# An antibody Fv against a tetratricopeptide repeat protein

A tyrosine on a target helix lay between the two antibody chains, touched by loops from both. It belonged to a tetratricopeptide repeat protein from Priestia megaterium, and the binder was an Fv made of heavy-chain (HC) and light-chain (LC) variable domains. All structures and binding effects here were computed, so they are plausible estimates rather than measurements.

Target sequence: MYFVSANAEFYLENYKEAKQQLNQAVKYDSTFHEAYYNLALVNMKLNDIPAATQNIDKAIALEPQNEKYEKLKQEIGN

Starting Fv: VH: EVQLVESGGGLIQPGGSLRLSCAASGLTVSDYLMSWVRQAPGKGLEWVSVISPSGHTRYADSVKGRFTISRDNSKNTLYLQMNSLRAEDTAVYYCARIDPPLQSWGQGTLVTVSS VL: DIQMTQSPSSLSASVGDRVTITCQASQDIWIFLNWYQQKPGKAPKLLIYDASDLQTGVPSRFSGSGSGTDFTFTISSLQPEDIATYYCQQVHSAQWTFGQGTRLEIK

Co-folded model of the target and the binder:
């Protein structure tokens, strides 16, 4: 659905489209931590570091044991 | 179980055309990024083309204008139309679903372009 | 195009050894780097995506690290079934280029 389509758009470097689709995914399910992780990736590609930080912090809050999310937060801080 | 089965390879002269097919089962080709990747004998891997669920396509520079990726959703099949073939197009051609975290690859079909 | 350079081109190691293969990108690709294993006559198999994430079903002895331009692939304890050619691939931007490959053999 929106999540799978956003991943495809991300790989094709259609970051604005990927962002729009991921925003729809979290609008319908605000606990969708994988979608927040992918929003962080998209916003990094769009060079919106504050938004990427907000997105990854939300993913971590929803799934605090996920090492992948902590790794991304560290990368954003670099 | 996902299976991707390529067919349509063979021996062709330079300038000729071939159409490769990739029949899928266990996945719906229109749901994923589907790609062709090739490997010349004894050489490394080279990405060729991709089609997205929405129908957006991308091509390697070496094949742009000569190759066309497409799909037929009613047959759950991915295609690669190859025109104006050259000797350097000689390779095993793989079709693949390339969306992480899961990838699926076919076994490949050999295309040989030789006079 | 982003050029991917693997090192070494080939190596021999003994069962149980720690094996390290490196991949260098000609420009910053952040973490968008895949590692593949390919055995003779077979399709490539994705082992690692996003530089360090294991694909489902890949043994934990395989790992990856790095970001930016310098990436490392490691087999913590080499097994006989790990004989293969290994490729990195950048997926940061089209043309999704592969490294030239590293052929791994058992001594």

Numbering is sequential along each chain and follows no antibody scheme. Binder residues carry HC or LC, and unprefixed residues belong to the target. Each design was compared with the parent sequence, the best one found up to that point.

## The central tyrosine and its surroundings

LC V91→T, in CDR-L3, gave a predicted gain and entered the parent sequence. Both side chains packed against Y11, the tyrosine between the chains. Threonine keeps valine's branched shape but adds a hydroxyl, which may suit a partly polar neighbor, although no new hydrogen bond appeared. Nearby, LC A94 settled against L12 and E13, while LC W96 left L12.

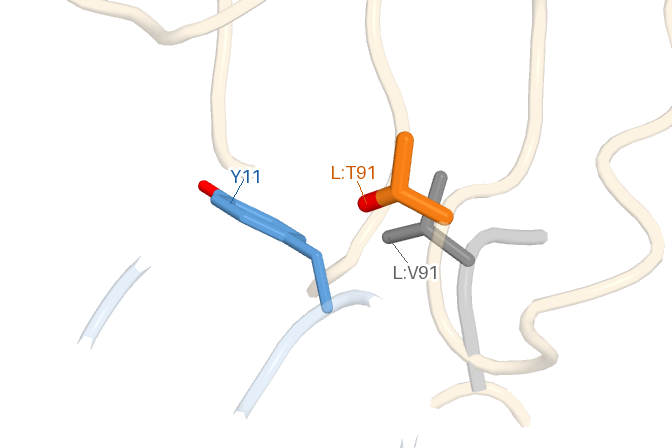
LC V91→T beside Y11, with the old side chain in gray, the new one in orange and target residues in blue. Throughout, dashed lines are the polar contacts of just the one model drawn; the text counts only contacts that most of the models share.

The design combining HC S54→L in CDR-H2 with LC H92→D in CDR-L3 was predicted to bind more tightly, and both mutations were kept. Leucine traded serine's hydrogen bond to E9 for packing on E9 and E17, whose side chains offer nonpolar carbon behind their charged tips. Histidine had hydrogen-bonded to K45; aspartate formed a salt bridge and a backbone hydrogen bond with it. HC R58 also reached N14, and LC W30 reached I76. Either mutation could have supplied the benefit.

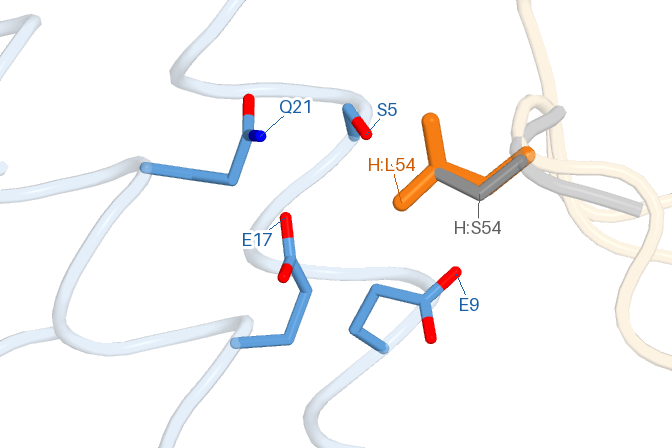
HC S54→L near S5, E9, E17 and Q21.

For HC D99→E with HC Q103→E, both in CDR-H3, the predicted effect was positive, and the pair was carried forward. The contacts did not explain it. Aspartate had packed on Y11, whereas the longer glutamate only brushed V4, N7, A8 and Y11. HC position 103 made no lasting contact in either form, and HC P100 lost its hold on N7 and Y11.

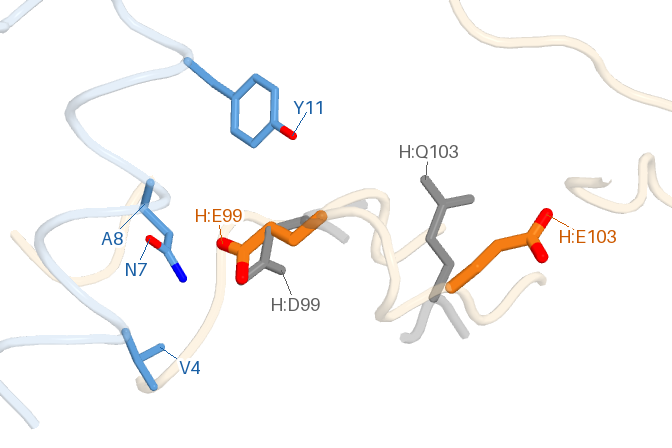
HC D99→E and HC Q103→E, shown with V4, N7, A8 and Y11.

## The nonpolar contacts of CDR-H1, CDR-H2 and CDR-L1

HC L54→W together with LC F32→M, in CDR-L1, was expected to hurt and was dropped. Tryptophan retained E9 and E17 and extended to Q21. Phenylalanine had lain against F10, L41 and K45, but methionine kept only F10, and LC W30 lost I76. A flexible chain may have covered this patch less well than a flat ring, though the tryptophan could also have contributed.

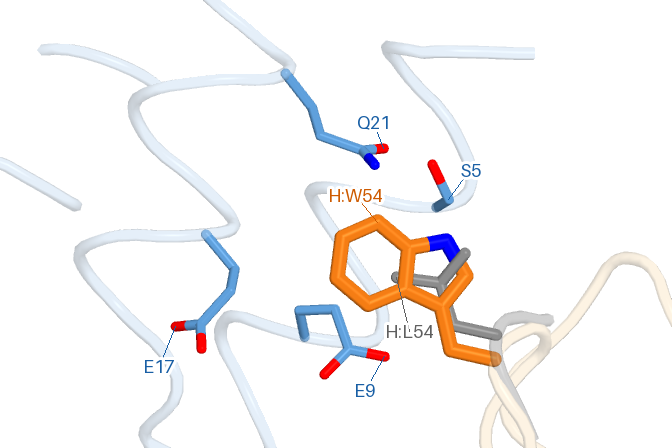
HC L54→W near S5, E9, E17 and Q21.

Pairing HC P53→I in CDR-H2 with LC F32→W produced a large predicted loss. Isoleucine packed on V4 and S5 instead of proline's partner, A8. Tryptophan held F10 and L41 but not K45, while LC W30 lost M44 and I76, and HC L33 lost L12. New salt bridges to K68 did not compensate. The larger ring may have displaced its neighbors, or removing proline may have reshaped the loop.

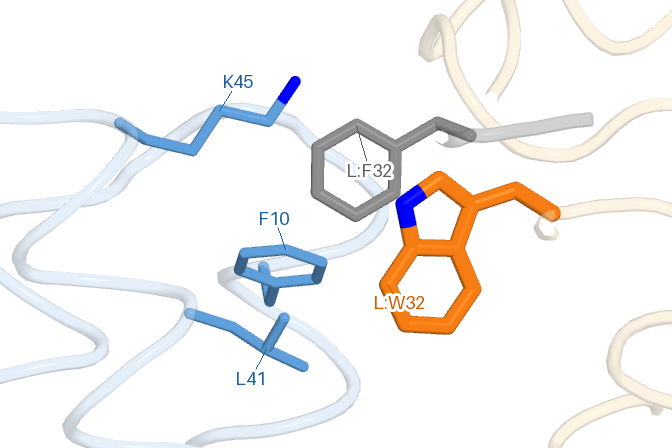
LC F32→W beside F10, L41 and K45.

The design with HC L33→Y in CDR-H1 and LC S93→Y in CDR-L3 was expected to be a much weaker binder. Leucine had fitted against A8, Y11 and L12, while serine had only grazed Y11 and E13. The new complex could not be modelled reliably, so crowding by either tyrosine remained a conjecture.

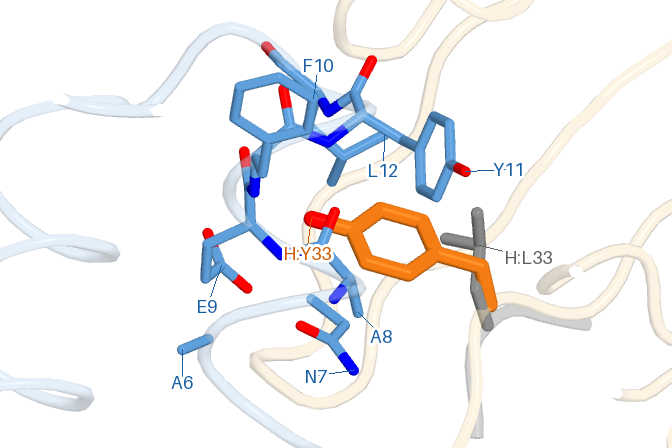
HC L33→Y laid onto the earlier design's pose, near the target stretch from A6 to L12.

HC L33→D with HC R58→N, in CDR-H2, was predicted to bind far more weakly. Again, no dependable arrangement of the complex emerged. Aspartate would bring a charge to leucine's largely nonpolar site. Asparagine would probably be too short to replace arginine, which had packed on L12 and hydrogen-bonded to its backbone and to N14. Either change might have been costly.

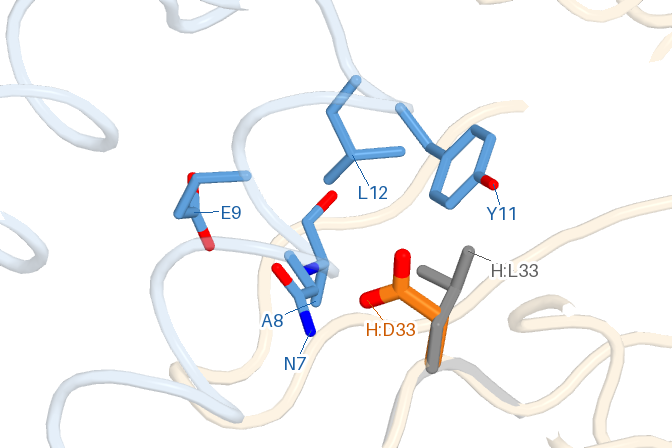
HC L33→D laid onto the earlier design's pose, near N7, A8, E9, Y11 and L12.

## The rim and the loops leading inward

HC D31→W, in CDR-H1, left predicted binding essentially unchanged and was not adopted. Both residues merely skimmed M1 and V4, so the large ring apparently found little surface to bury. Elsewhere, the salt bridge from LC D53 to K71 disappeared without evident cost.

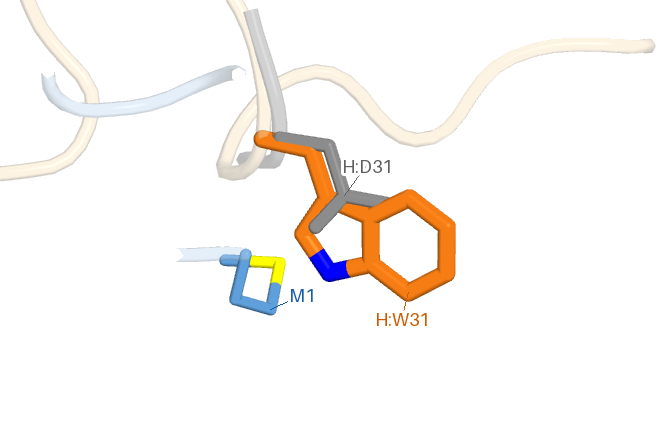
HC D31→W near M1.

LC Y49→Q in the framework and LC D50→G in CDR-L2 together had a neutral predicted effect, and the parent sequence stood. Tyrosine had hydrogen-bonded to K68, whereas glutamine bonded to Y11. Glycine gave up aspartate's faint contact with Y37, and the LC D53 bridge to K71 was again absent. These polar contacts seemed exchangeable, perhaps because water competes for them at the rim.

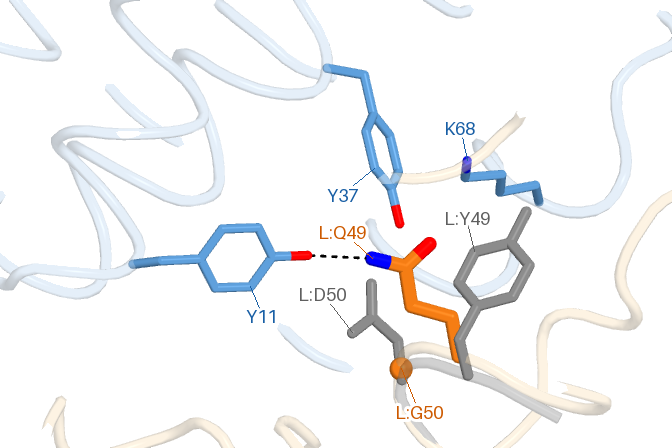
LC Y49→Q and LC D50→G with Y11, Y37 and K68.

A predicted loss followed LC D53→S in CDR-L2 with LC A94→P in CDR-L3. Serine lost the K71 bridge and scarcely reached K68, on which aspartate had packed. Proline still touched E13 but lacked alanine's packing on L12 and its backbone hydrogen bond to E13; proline has no amide hydrogen to donate. HC R58 also lost N14. Since the K71 bridge had seemed dispensable, proline was the likelier cause, though it was not tested alone.

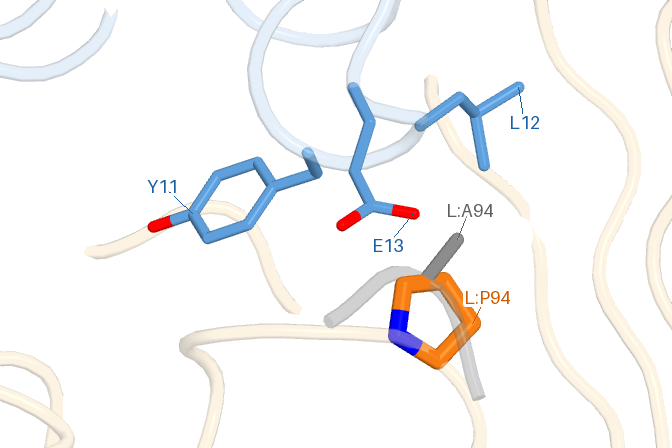
LC A94→P beside Y11, L12 and E13.

The predicted effect of HC L33→F with LC D92→L was strongly negative. No trustworthy model of the complex resulted. Leucine could not reproduce aspartate's salt bridge with K45, and phenylalanine may have been too broad for the space beside A8, Y11 and L12. The two possible costs could not be separated.

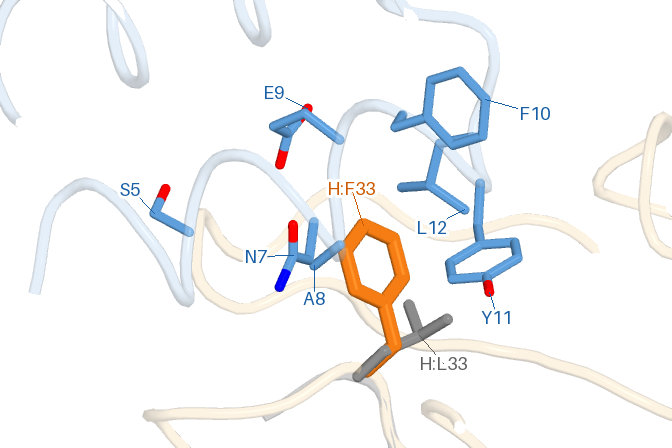
HC L33→F laid onto the earlier design's pose, near S5 and the target stretch from N7 to L12.

LC S52→P with LC D53→P, both in CDR-L2, was expected to make little difference and was set aside. Serine's hydrogen bonds and aspartate's salt bridge to K71 vanished, leaving the prolines packed on K71 and K68, respectively. Contact with the lysines' hydrocarbon stems apparently served about as well as bonds to their charged ends.

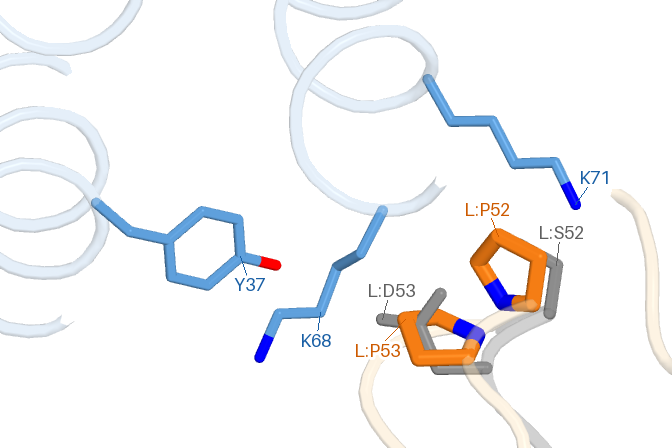
LC S52→P and LC D53→P with Y37, K68 and K71.

LC Y49→V combined with LC D53→A was expected to help, and both joined the parent sequence. Valine made no stable target contact in place of tyrosine's hydrogen bond to K68. Alanine still packed on K68 but gave up the K71 bridge. Toward the center, HC E99 now packed on N7 and A8, and HC P100 returned to Y11. Trimming the rim may have let CDR-H3 sit closer, although neither mutation could be credited alone.

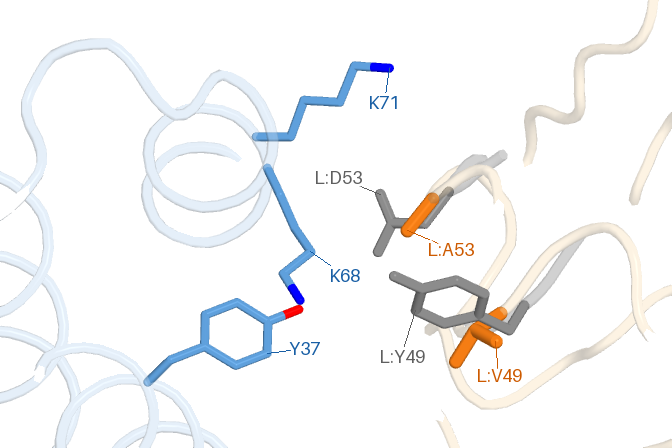
LC Y49→V and LC D53→A with Y37, K68 and K71.

## The target surface from V4 to E13

The design carrying HC Y32→L in CDR-H1 and HC E99→I was predicted to bind more weakly. Tyrosine had packed on V4, which leucine hardly reached. Isoleucine kept N7 and A8 and added Y11, while HC H56 lost its hydrogen bond to N14. The extra nonpolar contact may not have repaid the loss of the ring, or HC position 99 may have preferred a polar group.

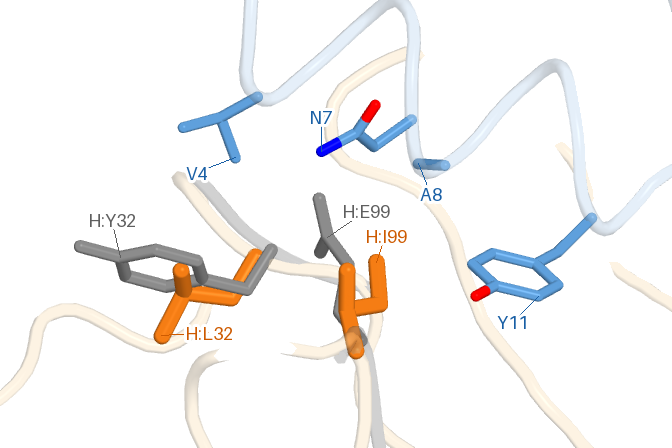
HC Y32→L and HC E99→I with V4, N7, A8 and Y11.

HC S52→R in CDR-H2 with HC E99→Q brought no clear predicted change, so neither was retained. Arginine replaced serine's hydrogen bond to E9 with a salt bridge and packed on L12. Glutamine kept glutamate's packing and added hydrogen bonds to N7 and the V4 backbone. However, HC L54 lost its packing on E9, and HC H56 its bonds to E9 and N14, so the new interactions may simply have displaced old ones.

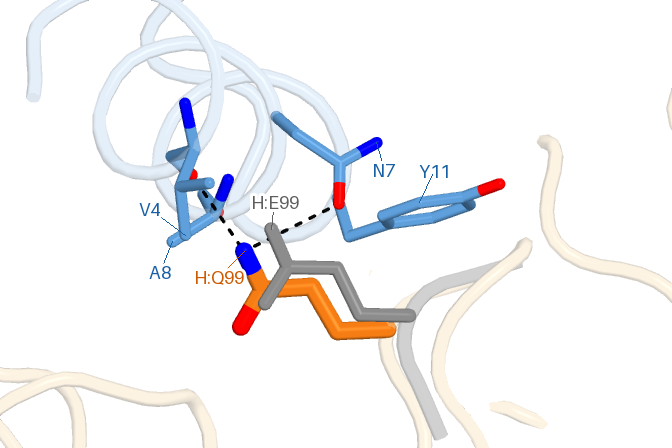
HC E99→Q beside V4, N7, A8 and Y11.

With HC L33→M and LC A94→S, predicted binding stayed about level, and the parent sequence was kept. Methionine covered A8 and Y11 and regained L12, which leucine no longer touched. Serine preserved alanine's packing and backbone bond while adding a side-chain hydrogen bond to E13. Both were conservative replacements, which probably explained why they were tolerated.

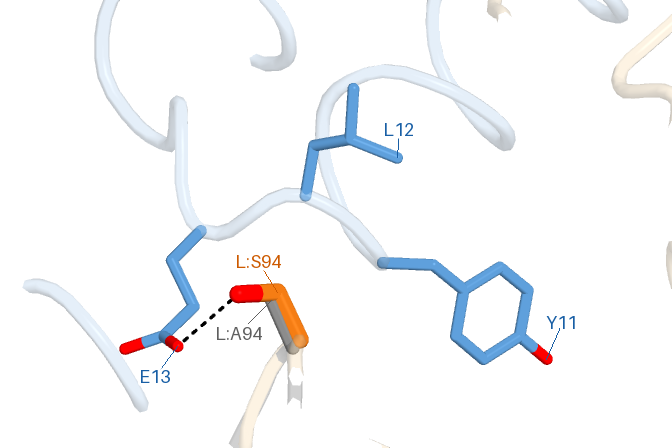
LC A94→S beside Y11, L12 and E13.

## What the target wanted

The best design carried HC S54→L, D99→E and Q103→E, with LC Y49→V, D53→A, V91→T and H92→D. It showed a large predicted gain over the starting Fv, and its interface was modelled with confidence.

Final Fv: VH: EVQLVESGGGLIQPGGSLRLSCAASGLTVSDYLMSWVRQAPGKGLEWVSVISPLGHTRYADSVKGRFTISRDNSKNTLYLQMNSLRAEDTAVYYCARIEPPLESWGQGTLVTVSS VL: DIQMTQSPSSLSASVGDRVTITCQASQDIWIFLNWYQQKPGKAPKLLIVDASALQTGVPSRFSGSGSGTDFTFTISSLQPEDIATYYCQQTDSAQWTFGQGTRLEIK

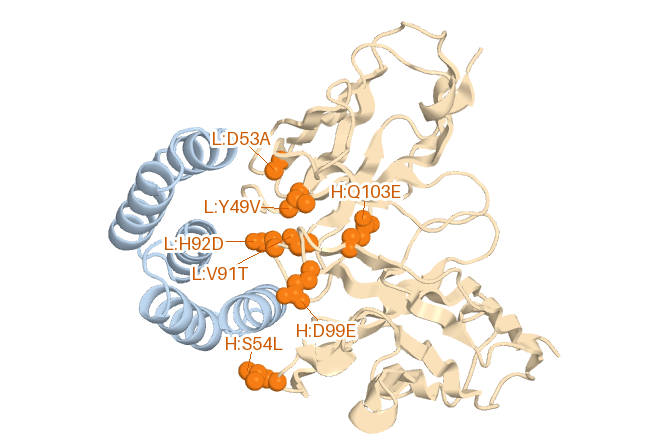
The final complex, with the target in pale blue, the binder in pale orange and side chains that differ from the start as orange spheres.

The predictions favored close packing around A8, Y11 and L12, with leucine or methionine at HC 33, proline at HC 53 and threonine at LC 91, supported by HC P100 and LC W96. On the neighboring patch, they favored phenylalanine at LC 32 against F10, L41 and K45, beside LC W30 on L41, M44, L72, E75 and I76.

Around these patches, the preferred designs had aspartate at LC 92 for K45, arginine at HC 58 for L12 and N14, and alanine or serine at LC 94 for E13. Leucine at HC 54 covered E9 and E17, tyrosine at HC 32 covered V4, and glutamate or glutamine at HC 99 lay against N7 and A8. Near K68 and K71, small nonpolar residues at LC 49 and 53 sufficed without a salt bridge.

The predictions argued against aromatic or acidic residues at HC 33, methionine or tryptophan at LC 32, and proline at LC 94. Each was tried only alongside another mutation, so these cautions remained inferences.